User: How does this starting design, an 85-residue minibinder, sit on its target, a GNAT family acetyltransferase from Bacillaceae?

Target: MKMIHSSKIHPEVKTLLSYATSEKKVEKEYSLYIACPERVLYGYTFAHVTIGCIGIVKREANQCEIIHIAVSPAYRGKGIGREMIRYVEEHHAFSSIYAETDQEAVLFYKNIGFHITSLGEKYPGVERFGCLLTCTT

Starting design: NKKKKKLKELKEDLKWYEDMAKGLKKSYQKKKQYMREQGLDPDEPDYDVELPPEFEGVSLSSLYFYEDEAKETLKEIKKLEKELQ

Model: All structures and outcomes here are computed predictions, untested by experiment. On the binder's first helix, Asp13 forms a salt bridge with target Lys2 and a hydrogen bond to His5, while Trp16, Met20 and Leu24 lie across the target's Lys2, Thr45 and His48. The backbone of loop residue Pro53 hydrogen-bonds to target Tyr75. On the second helix, Ser62, Phe65 and Tyr66 gather around target His10.

User: With that binder as the reference, is binding gained or reduced with serine in place of Met20, asparagine in place of Gly23 and isoleucine in place of Tyr66?

Model: Predicted binding is greatly reduced. In the reference, Met20 rests against target Thr45 and His48, Gly23 grazes that histidine, and Tyr66 leans on target His10. The candidate has no reliable placement. Lost packing may be responsible, but no single mutation can be blamed.

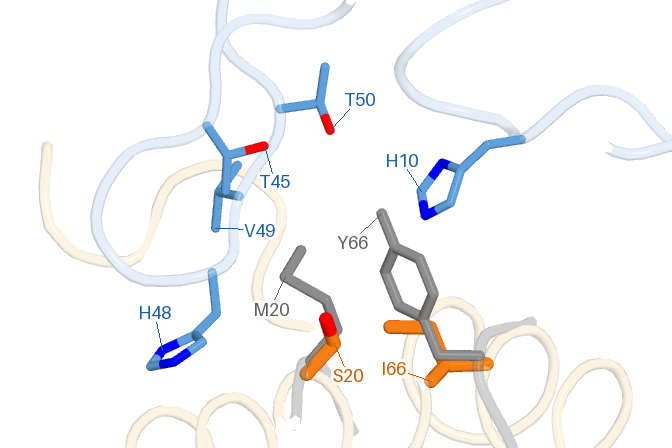
Serine in place of Met20 and isoleucine in place of Tyr66, overlaid on the reference pose near target His10, Thr45 and His48, with old side chains gray, new ones orange and target residues blue. Each close-up shows one of several predicted models, with close polar atoms joined by dashes; the text follows the consensus of the predictions, so the two can differ.

User: Could you check whether alanine in place of Gly57 and glycine in place of Phe65 give the target a stronger partner?

Model: No, a much weaker one is predicted, with no dependable binding position. Gly57 only brushes target Glu12 and Val49, whereas Phe65 covers target Lys8, Ile9 and His10. Glycine removes that ring and tends to loosen helices, either of which could contribute.

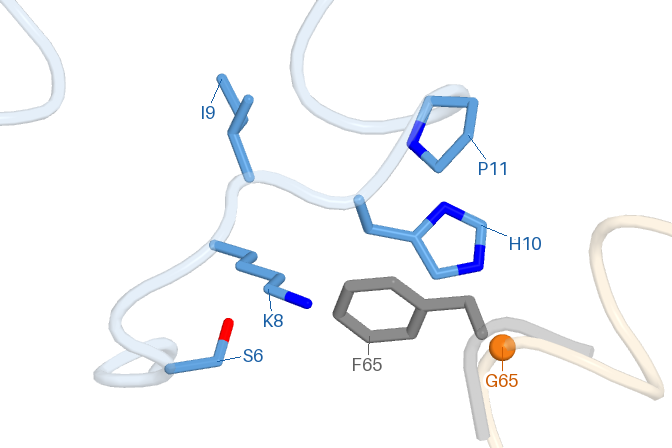
Glycine in place of Phe65, overlaid on the reference pose near target Lys8, Ile9 and His10.

User: Could glutamine in place of Leu24 and tryptophan in place of Phe65 boost affinity?

Model: Yes, they are expected to boost it. Where Leu24 simply packs against target His48, Gln24 hydrogen-bonds to its backbone and to target Glu12. Trp65 keeps the phenylalanine's contacts, extends to target Ser6 and Pro11, and hydrogen-bonds to the backbone of target Ile9. Its larger ring, which carries an NH donor, seems well suited to this loop. Binder Ser62 and Glu69 also gain hydrogen bonds to target Glu12 and Ser6, respectively. Both mutations enter the reference.

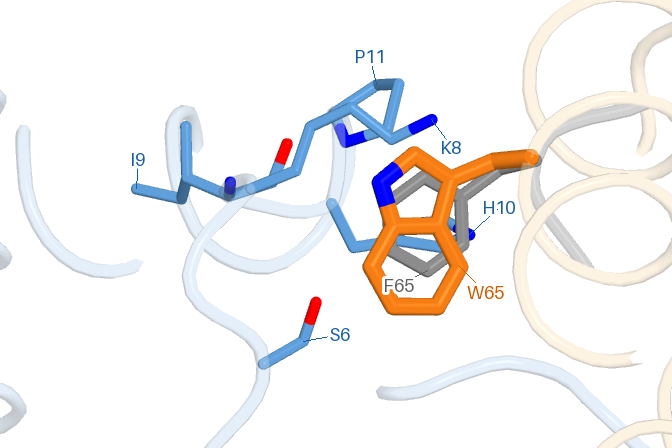
Tryptophan in place of Phe65, beside target Ser6, Lys8, Ile9, His10 and Pro11.

User: Is binding gained or reduced with valine in place of Pro53 and tyrosine in place of Gly57?

Model: Gained, by prediction. Val53 trades the proline's backbone hydrogen bond for packing against target Tyr75. Tyr57 spreads over target Ser72, Ala74 and Tyr75 and hydrogen-bonds to the alanine's backbone, where glycine offers almost no contact. The loop's broader coverage plausibly outweighs the loss of Asp13's salt bridge to target Lys2. This candidate becomes the reference.

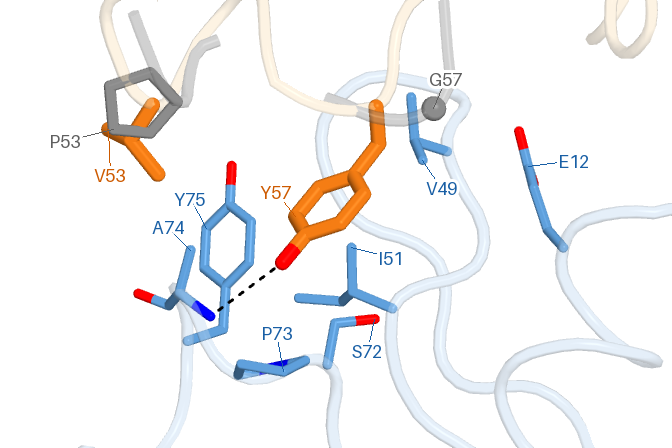
Valine in place of Pro53 and tyrosine in place of Gly57, near target Ser72, Ala74 and Tyr75.

User: Does the target get a stronger partner with histidine in place of Tyr66 and asparagine in place of Glu69?

Model: No, a far weaker one is computed. In the reference, Tyr66 packs against target His10 and Glu69 forms a salt bridge with target Lys8. Shrinking the ring and removing the charge may undermine both, though the candidate's placement is too uncertain to tell.

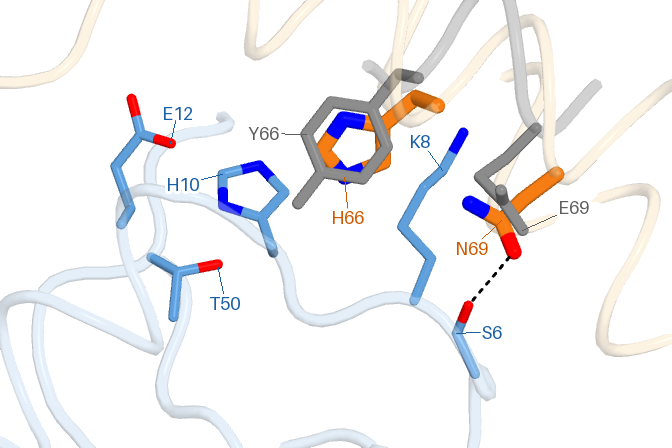
Histidine in place of Tyr66 and asparagine in place of Glu69, near target Lys8 and His10.

User: Could arginine in place of Tyr57 and glutamate in place of Tyr66 boost binding?

Model: No, predicted binding drops sharply. Arg57 hydrogen-bonds to target Tyr19 and Ser72 and touches Val49, but abandons the target's Ala74 and Tyr75. Glu66 replaces packing against target His10 with a hydrogen bond, and Gln24 loses its bond to target Glu12. The new polar contacts appear to be poor compensation for two aromatic rings.

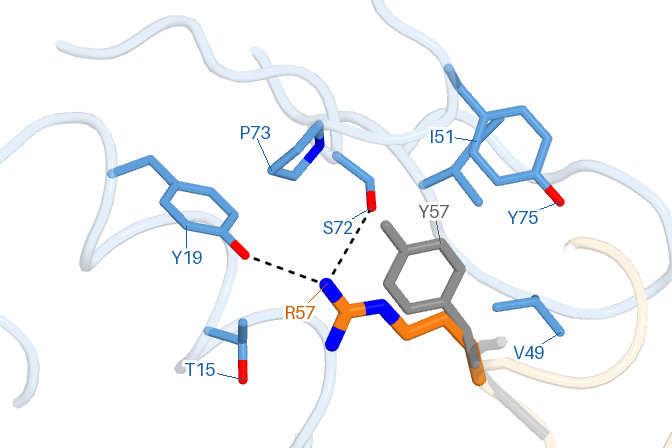
Arginine in place of Tyr57, near target Tyr19, Val49, Ser72 and Tyr75.

User: Is binding gained or reduced with glutamine in place of Glu54, isoleucine in place of Glu56 and glutamate in place of Ser61?

Model: A gain is predicted. Loop positions 54 and 56, previously without steady contacts, now graze target Tyr75 and Ala74, respectively. On the second helix, Glu61 settles against target Pro11, which serine scarcely reaches. The longer side chain or the less negative loop may help, but these modest contacts leave the cause open. All three mutations join the reference.

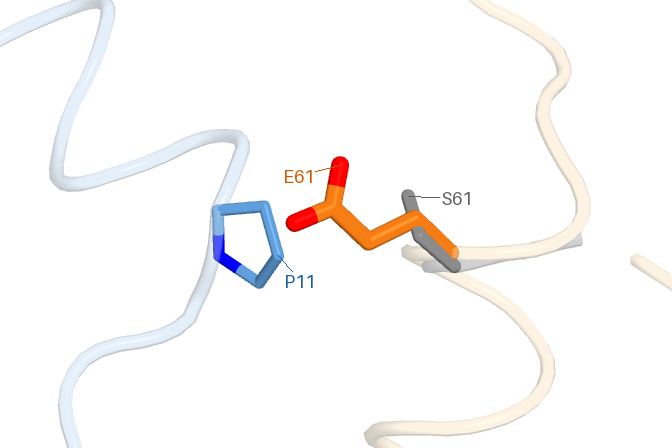
Glutamate in place of Ser61, beside target Pro11.

User: Could you check whether alanine in place of Val53 and asparagine in place of Tyr66 make a stronger partner?

Model: They make a much weaker one, as modelled. Ala53 still packs against target Tyr75 and adds a backbone hydrogen bond, but Asn66 hardly reaches target His10. The hydrogen bonds from Gln24 to target Glu12 and from Tyr57 to target Ala74 also disappear. The missing ring at 66 is the likelier cause.

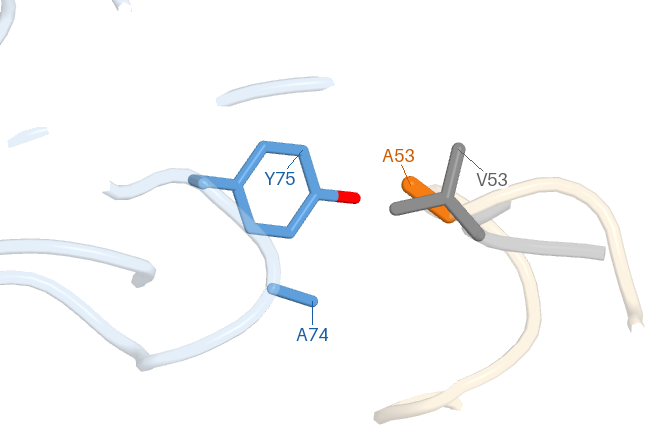
Alanine in place of Val53, beside target Ala74 and Tyr75.

User: Could threonine in place of Val53 and leucine in place of Glu69 raise affinity?

Model: No, they are expected to lower it. Thr53 keeps valine's contact with target Tyr75, but Leu69 cannot form the salt bridge to target Lys8 and only skims Ser6 and His10. Trp65 also loses its contact with target Ser6 and its bond to Ile9. New hydrogen bonds from Tyr66 to target Glu12 and Thr50 apparently do not make up the difference.

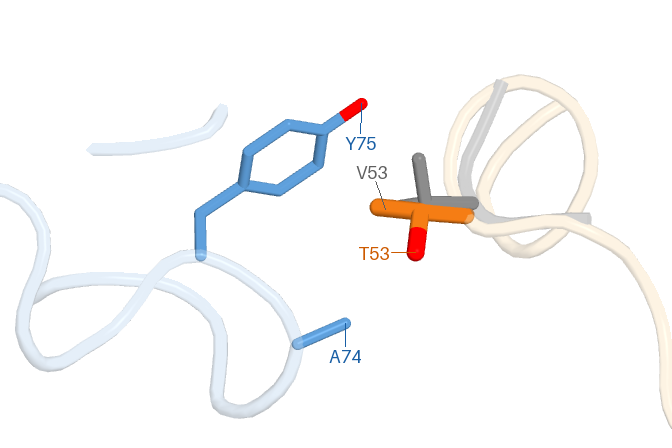
Threonine in place of Val53, beside target Ala74 and Tyr75.

User: Is binding gained or reduced with isoleucine in place of Val58 and arginine in place of Trp65?

Model: Greatly reduced in the prediction, which gives no trustworthy pose. Val58, in the loop, has no steady target contact, while Trp65 spans target Ser6 and Lys8 through Pro11. A flexible, positive arginine probably substitutes poorly for a broad ring beside a lysine.

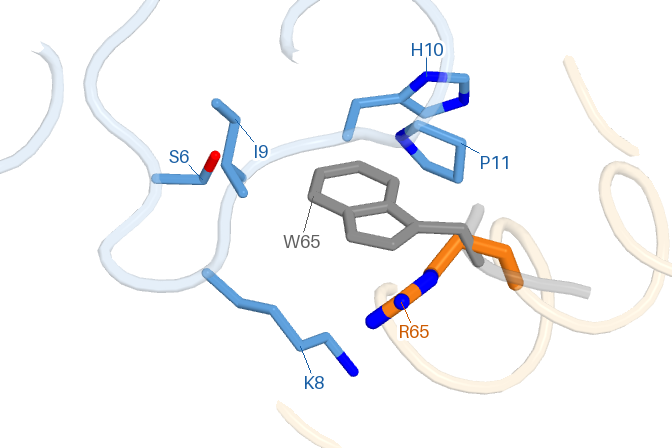
Arginine in place of Trp65, overlaid on the reference pose near target Lys8 through Pro11.

User: Do valine in place of Ser27 and tyrosine in place of Glu61 give the target a stronger partner?

Model: No, a far weaker one is predicted. Position 27, on the first helix, still just brushes target Ala47, and Tyr61 rests on target Pro11 as glutamate does. Asp13 even regains its salt bridge to target Lys2. The contacts do not explain this drop.

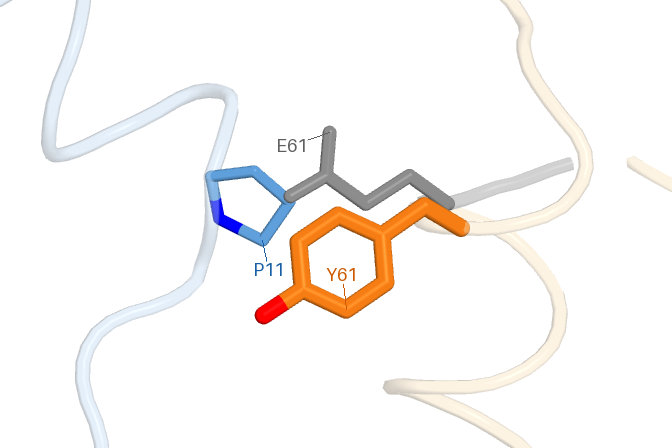
Tyrosine in place of Glu61, beside target Pro11.

User: Could tyrosine in place of Trp16, leucine in place of Gln24 and aspartate in place of Pro45 boost binding?

Model: No, predicted binding stays about level, so the reference stands. Tyr16 keeps contact with target Lys2 but loses Thr45. Leu24 packs against target His48 without glutamine's hydrogen bonds, and binder loop position 45 makes no steady contact either way. Those bonds seem dispensable here, though new contacts from Tyr57 to target Val49 and Glu69 to target Ser6 may compensate.

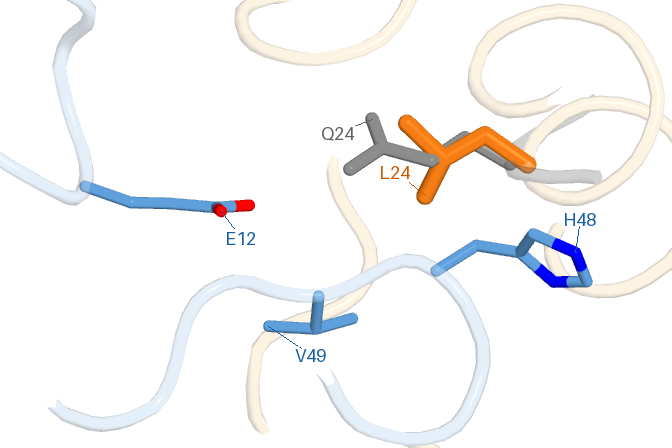
Leucine in place of Gln24, near target Glu12, His48 and Val49.

User: Is binding gained or reduced with threonine in place of Val53, glutamate in place of Gln54 and glutamine in place of Trp65?

Model: Computed binding is severely reduced, and no convincing pose emerges. In the reference, Val53 packs against target Tyr75 and Gln54 grazes it. Glutamine at 65 can donate a hydrogen bond but lacks tryptophan's broad surface for the target loop around His10. Since the earlier Thr53 candidate keeps its pose, suspicion falls mainly on position 65.

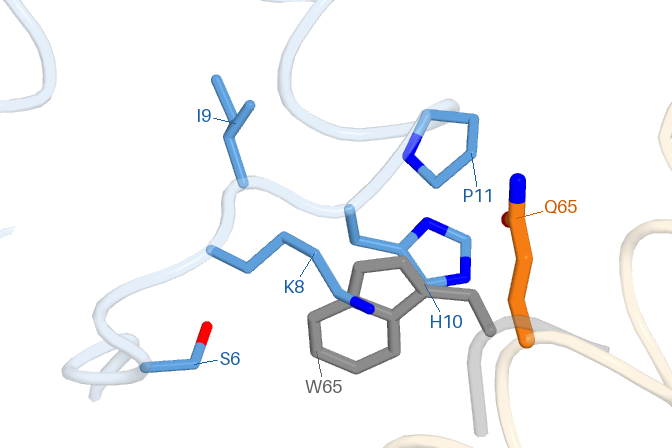
Glutamine in place of Trp65, overlaid on the reference pose near target Lys8 through Pro11.

User: Could you check whether threonine in place of Asp13 and glutamine in place of Ser62 make a stronger partner?

Model: A much weaker one is expected. Thr13 loses aspartate's hydrogen bond to target His5 and scarcely touches it. Gln62 rests against target His10 but gives up serine's bonds to target His10 and Glu12, and Gln24 also loses its bond to that glutamate. A small hydroxyl may fit here better than a long amide.

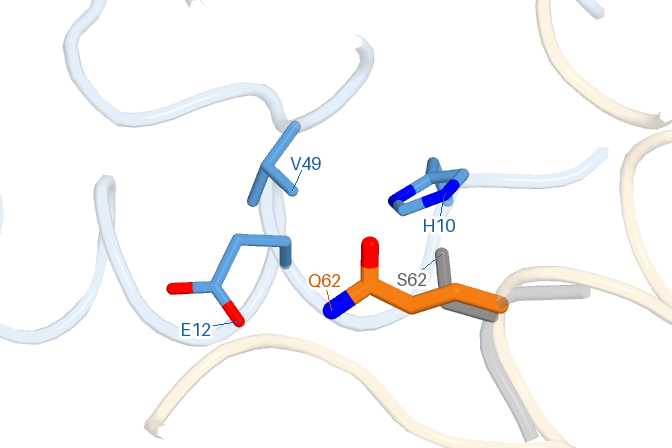
Glutamine in place of Ser62, near target His10, Glu12 and Val49.

User: Could asparagine in place of Gly23 and serine in place of Tyr66 boost affinity?

Model: No, modelled affinity falls. Asn23 packs against target His48 more fully than glycine does, but neighboring Gln24 loses its own packing there and its bond to target Glu12. Ser66 makes no steady contact, presumably being too short to reach target His10 as tyrosine does.

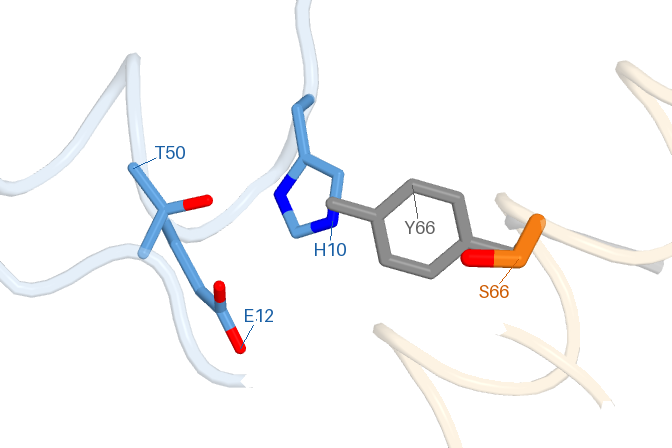
Serine in place of Tyr66, near target His10, Glu12 and Thr50.

User: Is binding gained or reduced with leucine in place of Gln24 and tyrosine in place of Trp65?

Model: Reduced, by prediction. Leu24 again keeps only the packing against target His48. Tyr65 covers target Lys8 through Pro11 but misses Ser6, and its hydrogen bond moves from the backbone of target Ile9 to that of Lys8. Leu24 is tolerated in an earlier candidate, which suggests that the smaller ring is the cost.

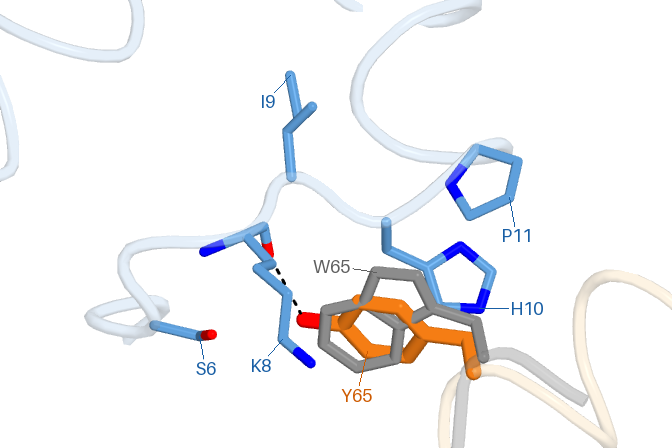
Tyrosine in place of Trp65, beside target Ser6 and Lys8 through Pro11.

User: Does the target get a stronger partner with asparagine in place of Gln24, glutamate in place of Ser62 and arginine in place of Tyr66?

Model: No, a far weaker one is computed. Asn24 retains only the bond to the backbone of target His48. Glu62 still bonds to target His10 but brings a negative charge close to target Glu12. Arg66 keeps packing against His10 and adds a salt bridge to Glu12 and a hydrogen bond to target Thr50. Charge repulsion, along with lost packing at binder Trp16, Glu61 and Trp65, may outweigh those additions.

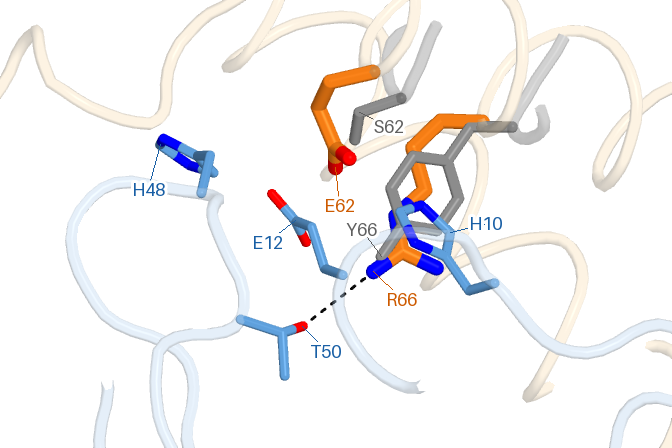
Glutamate in place of Ser62 and arginine in place of Tyr66, near target His10, Glu12 and Thr50.

User: Could threonine in place of Met20 and leucine in place of Glu61 boost binding?

Model: No, predicted binding falls steeply, and the candidate cannot be placed reliably. In the reference, Met20 spans target Thr45 and His48, and Glu61 meets target Pro11. Threonine is shorter than methionine and less suited to helices, while leucine removes a charge, so either mutation could matter.

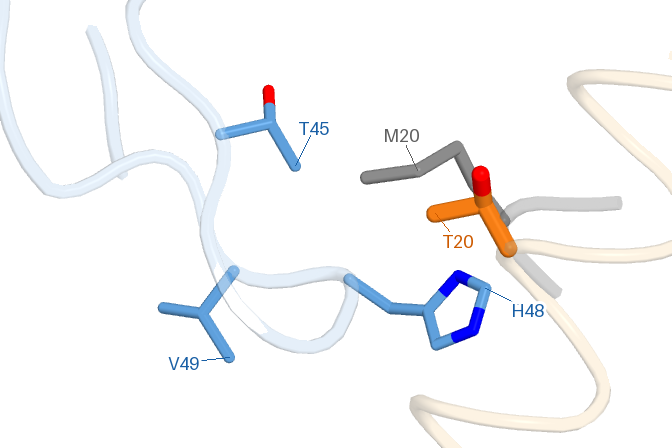
Threonine in place of Met20, overlaid on the reference pose near target Thr45 and His48.

User: Is binding gained or reduced with glutamine in place of Asp13 and glutamate in place of Tyr57?

Model: A reduction is predicted. Gln13 touches target His5 without aspartate's hydrogen bond. Glu57 leaves the target's Ser72, Ala74 and Tyr75 and merely brushes Val49. The loop seems to shift without its ring, as Val53 leaves target Tyr75 and Ile56 meets target Phe46, Ala47 and Val49. Glu69 also loses its salt bridge to target Lys8.

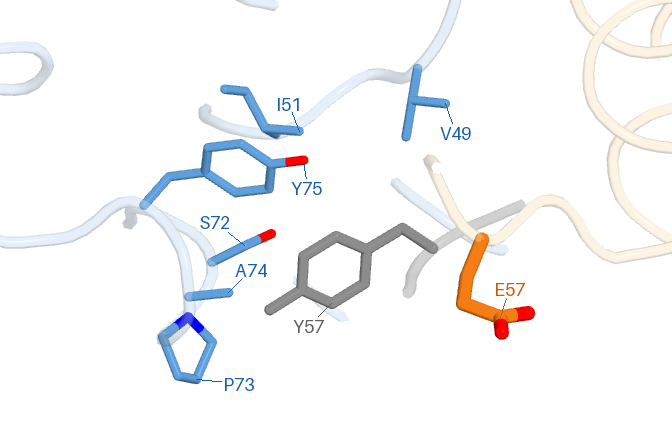
Glutamate in place of Tyr57, near target Val49, Ser72, Ala74 and Tyr75.

User: Which design is best overall, and what does this target want from a binder?

Model: The best is the current reference, carrying Gln24, Val53, Gln54, Ile56, Tyr57, Glu61 and Trp65. It is predicted to bind far better than the start, with a confidently modelled interface.

Final design: NKKKKKLKELKEDLKWYEDMAKGQKKSYQKKKQYMREQGLDPDEPDYDVELPVQFIYVSLESLYWYEDEAKETLKEIKKLEKELQ

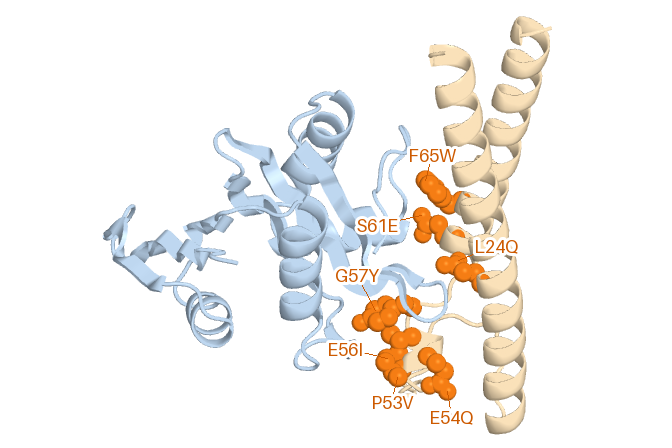
The whole final complex, with the target pale blue, the binder pale orange and side chains that differ from the start as orange spheres.

Because the mutations come in groups, each position's role is an inference. The predictions favor aromatic side chains at three binder positions: tryptophan at 65 across the target loop around Ile9, tyrosine at 66 against target His10, and tyrosine at 57, supported by Val53, on the patch around target Tyr75.

Around these, they favor a small serine at 62 bonding to target His10 and Glu12, glutamate at 69 opposite target Lys8, and glutamate at 61 beside target Pro11. On the first helix, they favor aspartate at 13 for target His5 and a long, nonpolar methionine at 20 for target Thr45 and His48. Positions 16 and 24 appear more tolerant.

They disfavor trading the three rings for small, aliphatic or charged side chains, even when new hydrogen bonds form. Shortening residue 20, putting hydrophobic residues at 61 or 69, and placing a negative charge at 62 beside target Glu12 also accompany weaker predicted binding.